Shaping an antibody Fv against a FimD/PapC C-terminal domain

How can antibody loops grip a surface that mixes charged side chains, oily groups and exposed backbone? Covering oily groups can pay, but polar atoms that give up water need new partners. That is the problem posed by this site on an Escherichia coli FimD/PapC C-terminal domain-containing protein.

Target sequence: MLNITAANGKSIPFAAEVYQGEVMIGSMGQGGQAFVRGINDSGELIVRWYENNQTIDCKLHYQFPAQPQTLGSTNTLLLNNLTCQVANH

Starting Fv: VH: EVQLVESGGGLVQPGGSLRLSCAASGFTGDPLSYHWVRQAPGKGLEWVGWIHSFQGGTDYADSVKGRFTISADTSKNTAYLQMNSLRAEDTAVYYCARESVERFYWGQGTLVTVSS VL: DIQMTQSPSSLSASVGDRVTITCRASQDVGYFFAWYQQKPGKAPKLLIYSGDNLASGVPSRFSGSGSGTDFTLTISSLQPEDFATYYCQQHRNRPLTFGQGTKVEIK

Predicted starting complex, target first:
């Protein structure tokens, strides 16, 4: 699970799409949470959504620590405090 | 190798209907969307419409709204363009374009001729 | 709608010439911008994506520059196979829009 906020103070909408390269690995839920599948140990993600017929991209870099936290007693890895930056160029 | 193959083009009379198909193969990711783009003989490229793969929403160019419908069957990796009430100005090569995060992949097109 | 204006509409050039084609968007399109090459009877072929990234298999004599509203396609040394029509495209907003095209002809 990833906790993601936008650096420019904009809310990331529910159902915004999370991409690793050209593969959609998950979508944004409520409260800035995304459950993703097949994520690498580190890299770049694109969070994409649409406003008024316009495509919005928000880019982030992440790195799982050597001993990543898990969500509760599950095997689901947790990464907090991710900030994405709206990509205009 | 990735491939898009359009089919279903042909000669049709004004007022007629035609259904185009776009079969995708060789892609490793899910499509973001499918677009239809047409090119009348000797003219430029004109966007016809799209379907968003994840949310299923559609939109169309004003020139075709109410006459054309885009759909997709994700189990078959296929998008469709249903064209109704065809007019002579709809004569064009129709391209299917599959959108990925940063770029588009194009088929080779299928010709639709609307003539008496 | 975002209007895409290409300049020039056509040009004549010799093999070996440096060719520059420009495209201006009526609104900021960010990096949601591409250049295509099209030869008669063929589908458009992607040359440049995201404004300045060379597509796989495209010769290095092609380059893209610019961002936002003003974009340039450059062919550093024109080759016989480069005589074609070139289109710019924005994909930030629906409807997707294309430039009118630039026809590059043999002088």
């Amino acid at each position: 699970m990833l906790n993601i906020t936008a650096a420019n103070g904009k809310s990331i909408p529910f159902a915004a799409e999370v991409y690793q390269g050209e593969v959609m690995i998950g979508s944004m839920g409520q409260g800035g949470q995304a459950f993703v599948r097949g994520i690498n140990d580190s890299g770049e993600l694109i969070v994409r959504w649409y406003e008024n017929n316009q495509t919005i991209d928000c880019k982030l870099h992440y790195q799982f620590p050597a001993q990543p936290q898990t969500l509760g007693s599950t095997n689901t890895l947790l990464l907090n405090n991710l900030t994405c930056q709206v990509a205009n160029h | 190798e990735v491939q898009l193959v359009e089919s279903g083009g042909g000669l049709v009379q004004p007022g007629g209907s035609l259904r185009l198909s776009c079969a995708a193969s060789g892609f490793t990711g899910d499509p973001l969307s499918y677009h239809w783009v047409r090119q009348a003989p000797g003219k430029g490229l004109e966007w016809v419409g799209w379907i968003h793969s994840f949310q299923g929403g559609t939109d169309y160019a004003d020139s075709v709204k109410g006459r054309f419908t885009i759909s997709a069957d994700t189990s078959k990796n296929t998008a469709y363009l249903q064209m109704n009430s065809l007019r002579a100005e709809d004569t064009a090569v129709y391209y299917c374009a599959r959108e990925s995060v940063e770029r588009f992949y194009w088929g080779q097109g299928t010709l639709v001729t609307v003539s008496s | 709608d975002i209007q895409m204006t290409q300049s020039p509409s056509s040009l004549s050039a010799s093999v070996g010439d440096r060719v520059t084609i420009t495209c201006r968007a009526s609104q900021d399109v960010g990096y949601f911008f591409a250049w295509y090459q099209q030869k008669p009877g063929k589908a458009p072929k992607l040359l440049i994506y995201s404004g300045d990234n060379l597509a796989s298999g495209v010769p290095s004599r092609f380059s893209g520059s610019g961002s936002g509203t003003d974009f340039t396609l450059t062919i550093s040394s024109l080759q016989p196979e480069d005589f074609a029509t070139y289109y710019c495209q924005q994909h930030r907003n629906r409807p997707l829009t294309f430039g009118q095209g630039t026809k590059v002809e043999i002088k």

Every structure and outcome here is computed, and no binding has been measured. Numbering runs sequentially along each chain. Binder residues carry VH or VL; unlabelled residues belong to the target. Each round alters the reference, the best design so far.

1. Q: Does VH p.Leu32Pro make the Fv bind better? A: Yes, predicted binding goes up. In CDR-H1, VH Leu32 lies against Tyr19 and Arg48, whereas proline makes no lasting contact. Instead, VH Pro31 meets Tyr19 and Met24, and VH Gly29 forms a backbone hydrogen bond with Met24. Proline probably helps by shaping the loop. This becomes the reference.

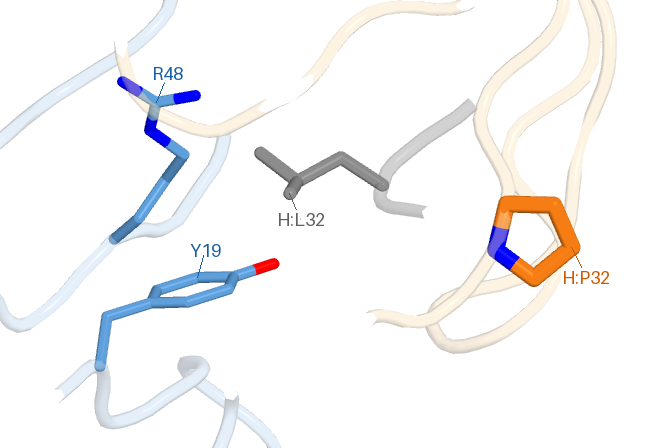
VH p.Leu32Pro near Tyr19 and Arg48, with the old side chain gray, the new one orange and target residues blue. Each close-up shows one of several predicted models, with close polar atoms joined by dashes; the text counts only contacts that most of the models share.

2. Q: How does VH p.Val101Pro stack up against the reference? A: Behind it in predicted binding. In CDR-H3, valine touches Tyr19 and Glu22 and hydrogen-bonds through its backbone to Glu22 and Arg48. Proline touches Tyr19 and Ile46 but makes neither bond. The new CDR-H1 contacts also disappear, suggesting a shifted fit.

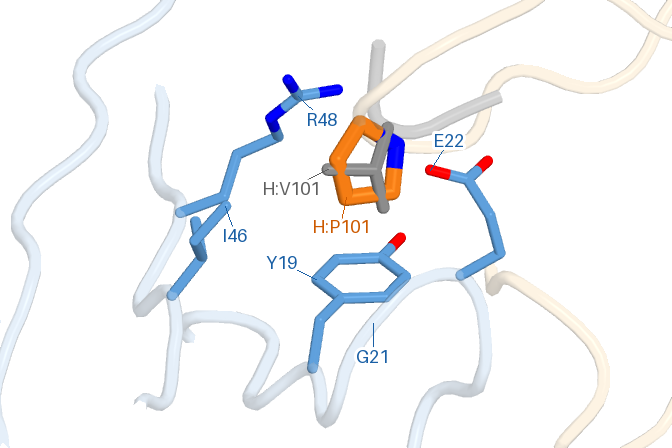
VH p.Val101Pro beside Tyr19, Glu22, Ile46 and Arg48.

3. Q: Is VH p.Asp59Lys / VL p.Tyr31Asn a stronger or weaker binder? A: Weaker, by prediction. VH Lys59 in CDR-H2 improves contact with Asn53. In CDR-L1, however, VL Tyr31 hydrogen-bonds to Asp57 and reaches Lys59, Ala87 and His89, while the shorter asparagine keeps only His89. That shrinkage plausibly costs, though neither swap is tested alone.

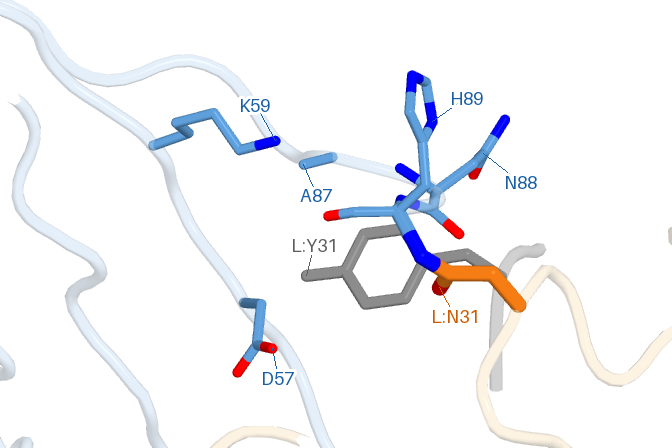
VL p.Tyr31Asn near Asp57, Lys59, Ala87 and His89.

4. Q: Is VH p.Gly29Ala / VL p.Arg92His a gain, a loss or neutral? A: A large predicted loss. VH Gly29 bonds to Met24's backbone; VL Arg92, in CDR-L3, rests on Gln54 and bonds to Thr55's backbone. The variant has no reliable bound structure, so either swap could be responsible.

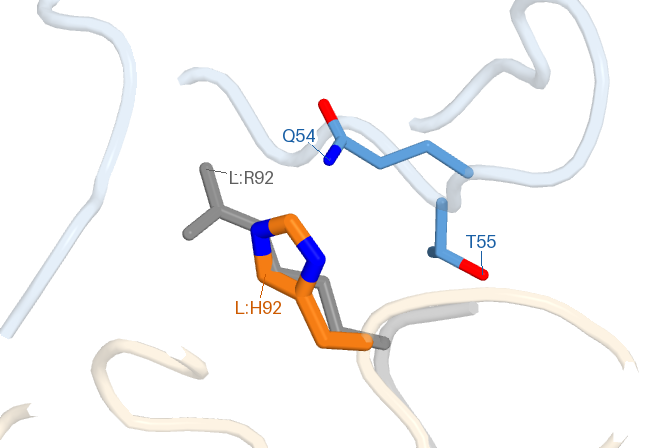
VL p.Arg92His laid onto the earlier pose, beside Gln54 and Thr55.

5. Q: Does VL p.Tyr31Phe/p.Arg94Tyr leave binding intact? A: No, predicted binding is badly impaired. Phenylalanine lacks the hydroxyl with which VL Tyr31 can bond to Asp57. Tyrosine replaces VL Arg94, which hydrogen-bonds to Asn53 and Thr55. Both polar attachments may matter, but no trustworthy pose emerges to distinguish them.

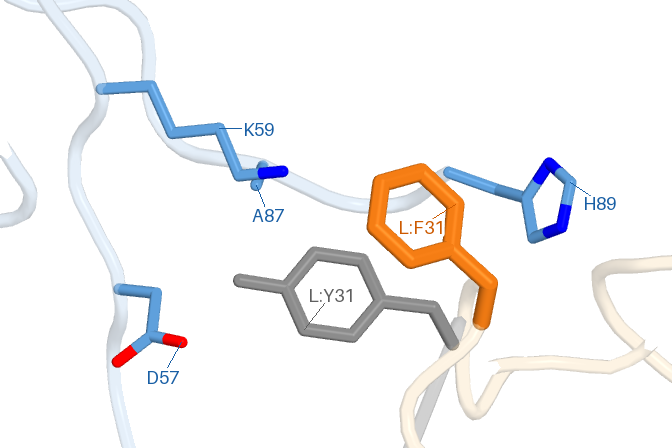
VL p.Tyr31Phe laid onto the earlier pose, near Asp57, Lys59 and Ala87.

6. Q: Which describes VH p.Ser100Thr/p.Glu102Tyr, stronger or weaker? A: A stronger predicted binder. VH Glu102 sits close to the like-charged Glu22; tyrosine removes that charge and covers Gly21, Glu22 and Ile46. VH Thr100 gives up serine's hydrogen bond to Glu22 and only brushes the target. Less repulsion and more packing are likely explanations, although the swaps are not separated. Both enter the reference.

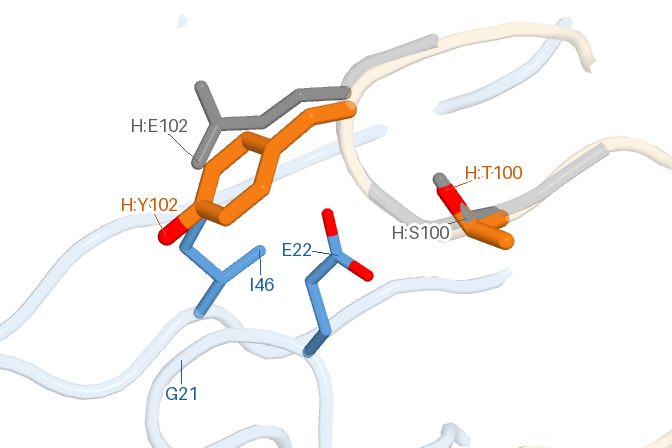
VH p.Ser100Thr/p.Glu102Tyr near Gly21, Glu22 and Ile46.

7. Q: Does VL p.Phe32Tyr improve binding? A: No, it is predicted to bind worse. This CDR-L1 ring stays against Thr55 and Asp57 and adds a hydrogen bond to Asp57. Yet VH Gly29 and VH Pro31 lose their contacts. An extra bond need not improve the whole interface.

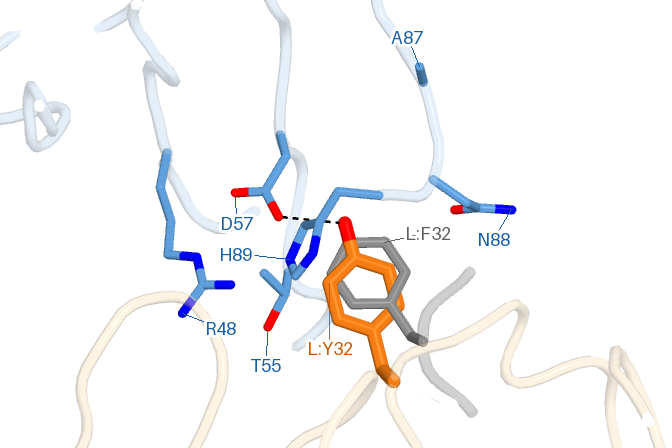
VL p.Phe32Tyr beside Thr55 and Asp57.

8. Q: How does VH p.Val101Pro / VL p.Gly30Leu compare with the reference? A: Roughly level in predicted binding. VH Pro101 keeps Tyr19, Glu22 and the backbone bond to Arg48, but loses packing against Ile46 and Arg48. VL Leu30 reaches Ala87 and Asn88, where glycine made no lasting contact, while CDR-H1 loses its hold. Gains may offset losses; the reference stays.

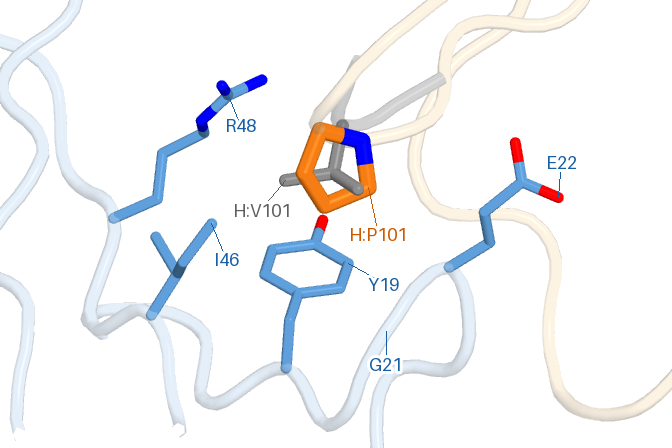
VH p.Val101Pro near Tyr19, Glu22, Ile46 and Arg48.

9. Q: Is VL p.Gly30Leu/p.Phe32Tyr stronger or weaker? A: Weaker in the prediction. VL Leu30 now only grazes Ala87 and Asn88. VL Tyr32 again bonds to Asp57, while VH Phe54 and VH Gln55 lose Glu17. Leucine does not rescue the tyrosine variant.

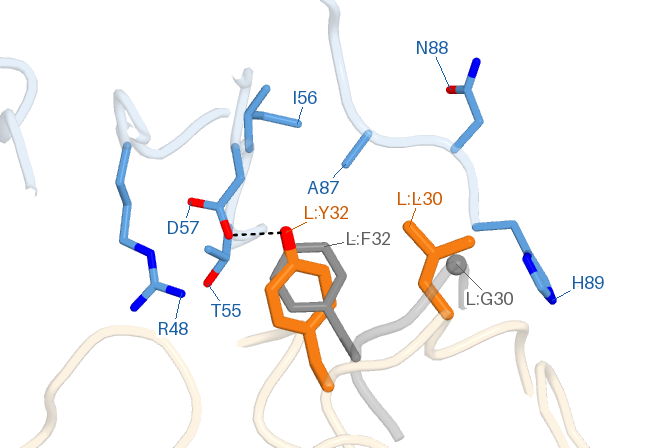
VL p.Gly30Leu/p.Phe32Tyr near Thr55, Asp57, Ala87 and Asn88.

10. Q: Gain, loss or neutral for VH p.Gly29Ser / VL p.Phe32Tyr? A: A predicted loss. VH Ser29 still bonds to Met24's backbone, though no longer backbone to backbone. VL Tyr32 bonds to Asp57, but VL Tyr31 loses Lys59 and VL Arg94 loses packing against Gln54. Serine's own effect is unclear, since the tyrosine swap fares worse alone too.

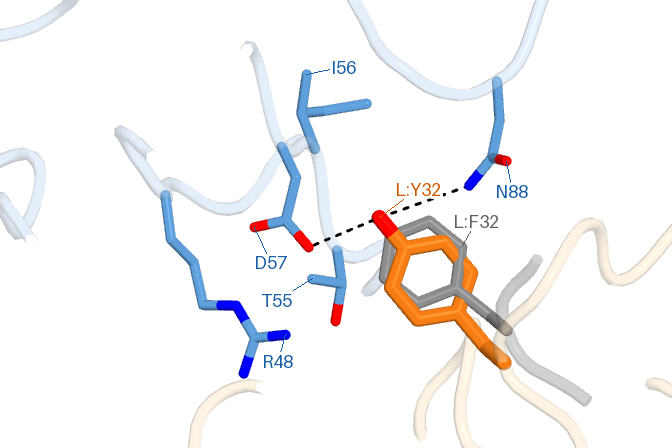
VL p.Phe32Tyr near Arg48, Thr55 and Asp57.

11. Q: Does binding survive VH p.Val101Leu / VL p.Arg92Asn intact? A: No, it is predicted to suffer. VH Leu101 keeps valine's partners except Glu22, but VH Tyr102 loses Gly21 and Ile46, perhaps displaced by the longer neighbour. VL Asn92 keeps the Thr55 backbone bond and loses Gln54. A new salt bridge from VH Arg103 to Glu22 does not make up the difference.

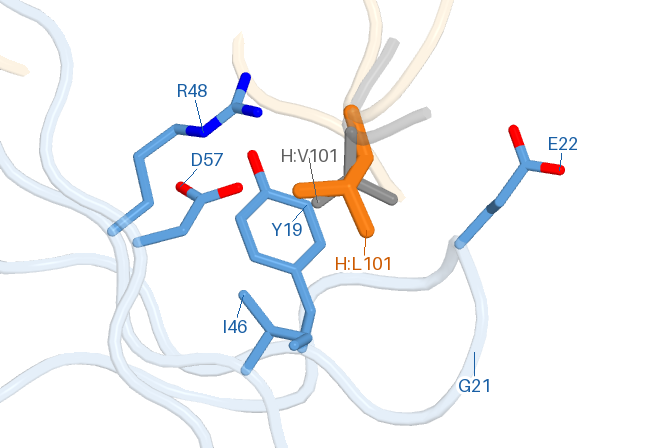
VH p.Val101Leu among Tyr19, Glu22, Ile46 and Arg48.

12. Q: Is VL p.Arg92Tyr better described as stronger or weaker? A: A far weaker predicted binder. A rigid ring replaces the flexible arginine beside Gln54 and Thr55, and no dependable pose remains. Histidine here also accompanies a lost pose, whereas asparagine does not, so this position may accommodate rings poorly.

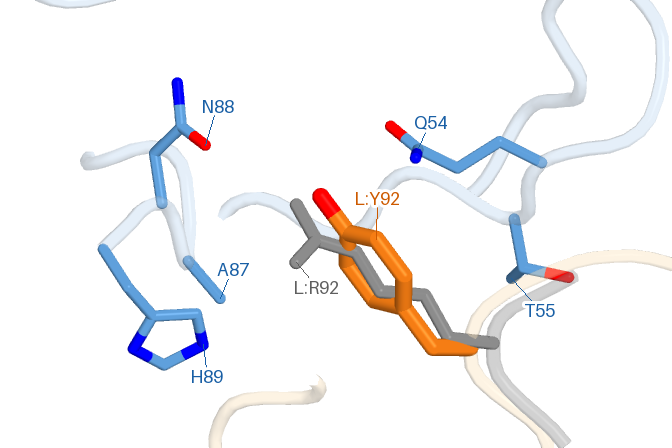
VL p.Arg92Tyr laid onto the earlier pose, beside Gln54 and Thr55.

13. Q: Does VH p.Gln55Met / VL p.Phe32Tyr bind better? A: No, predicted binding falls. In CDR-H2, methionine keeps Ala15 and adds Phe14, but loses glutamine's Tyr50 contact and Glu17 hydrogen bond. VL Tyr32 bonds to Asp57 and also reaches Asn88 and His89, while VH Asp30 takes over the Met24 backbone bond. Methionine's share of the decline is unresolved.

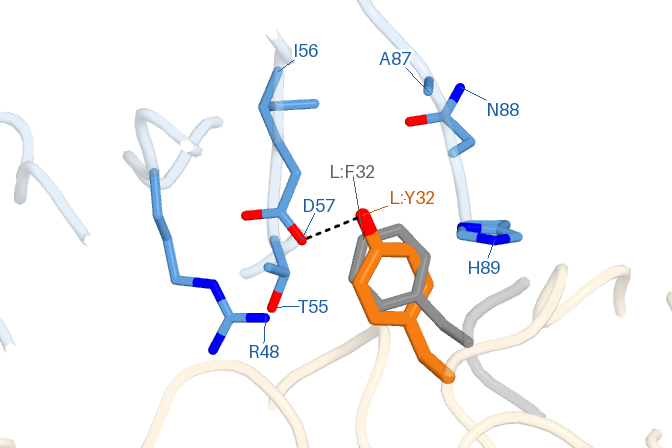
VL p.Phe32Tyr near Thr55, Asp57, Asn88 and His89.

14. Q: Where does VH p.Tyr105Asp / VL p.Val29Leu stand against the reference? A: Behind it, as modelled. VH Tyr105 in CDR-H3 only skims Glu22, and aspartate makes no lasting contact. Neither residue at VL 29 engages the target. CDR-H1 loses Tyr19 and Met24, but contacts at the swapped positions do not explain why.

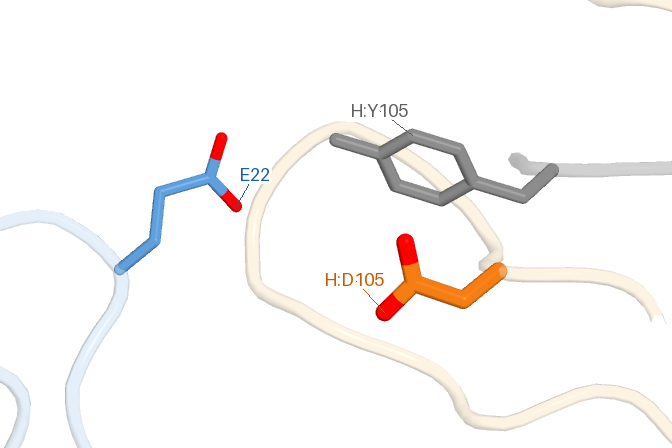
VH p.Tyr105Asp near Glu22.

15. Q: Stronger or weaker with VL p.Tyr31Phe/p.Arg94Gly? A: Predicted to be much weaker, with no credible pose. Glycine removes the VL Arg94 side chain from Asn53, Gln54 and Thr55, and phenylalanine again removes the hydroxyl. Round 3 retains a pose without that Asp57 bond, which hints at a role for VL Arg94 without isolating it.

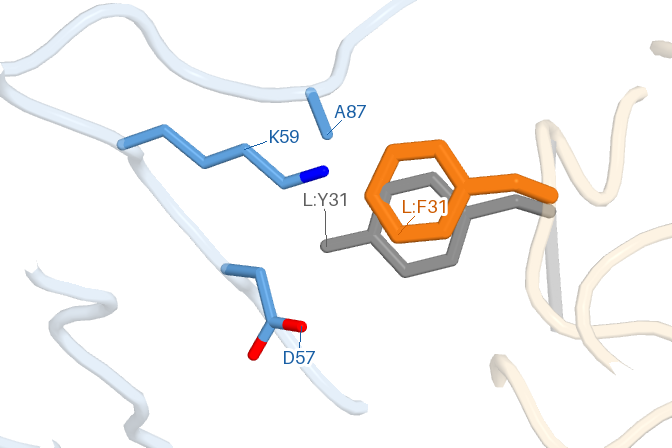
VL p.Tyr31Phe laid onto the earlier pose, beside Asp57, Lys59 and Ala87.

16. Q: Is VH p.Phe54Glu/p.Tyr102Lys a gain, a loss or neutral? A: A computed loss. VH Phe54 spans Ala15, Glu17, Met24 and Ser27; glutamate only brushes the like-charged Glu17. VH Lys102 keeps Glu22 but loses tyrosine's Gly21 and Ile46. Even a complementary charge apparently cannot make up for removing both rings.

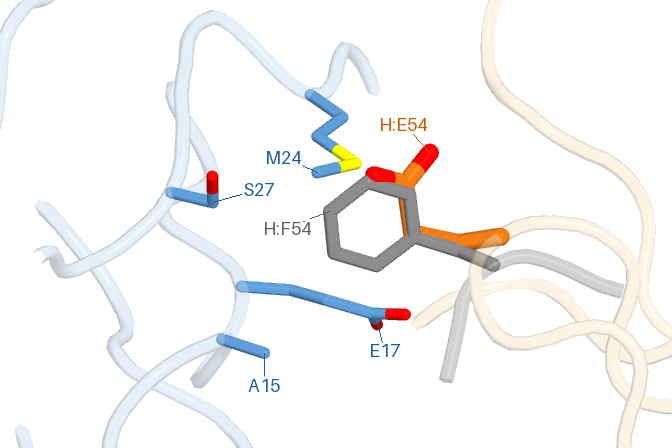
VH p.Phe54Glu near Ala15, Glu17, Met24 and Ser27.

The best design comes from round 6 and carries VH p.Leu32Pro/p.Ser100Thr/p.Glu102Tyr. It is predicted to bind better than the start, with a confidently modelled interface.

Final Fv: VH: EVQLVESGGGLVQPGGSLRLSCAASGFTGDPPSYHWVRQAPGKGLEWVGWIHSFQGGTDYADSVKGRFTISADTSKNTAYLQMNSLRAEDTAVYYCARETVYRFYWGQGTLVTVSS VL: DIQMTQSPSSLSASVGDRVTITCRASQDVGYFFAWYQQKPGKAPKLLIYSGDNLASGVPSRFSGSGSGTDFTLTISSLQPEDFATYYCQQHRNRPLTFGQGTKVEIK

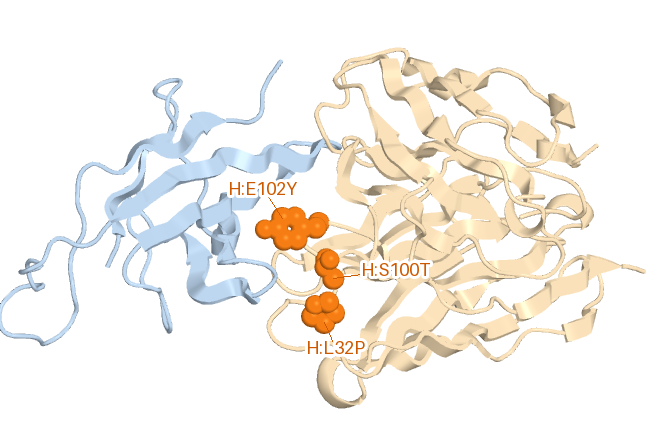
The whole final complex, target pale blue and binder pale orange, with side chains that differ from the start as orange spheres.

What does this target want? The predictions favor proline at VH 32, which appears to set VH Gly29 and VH Pro31 against Met24 and Tyr19. They favor compact VH Val101 between Tyr19, Ile46 and Arg48, and aromatic cover from VH Phe54 and VH Tyr102. VH His52 and VH Gln55 supply hydrogen bonds to Glu17, VH Trp50 meets Tyr50, and VH Glu99 pairs with Arg48.

On the light chain, they favor VL Tyr31 bonding to Asp57, VL Phe32 without a hydroxyl, and arginines at VL 92 and VL 94 along Asn53 to Thr55. They argue against rings at VL 92 and, less directly because those swaps come in pairs, against acids facing Glu17 or Glu22 and changing VL Tyr31 and VL Arg94 together.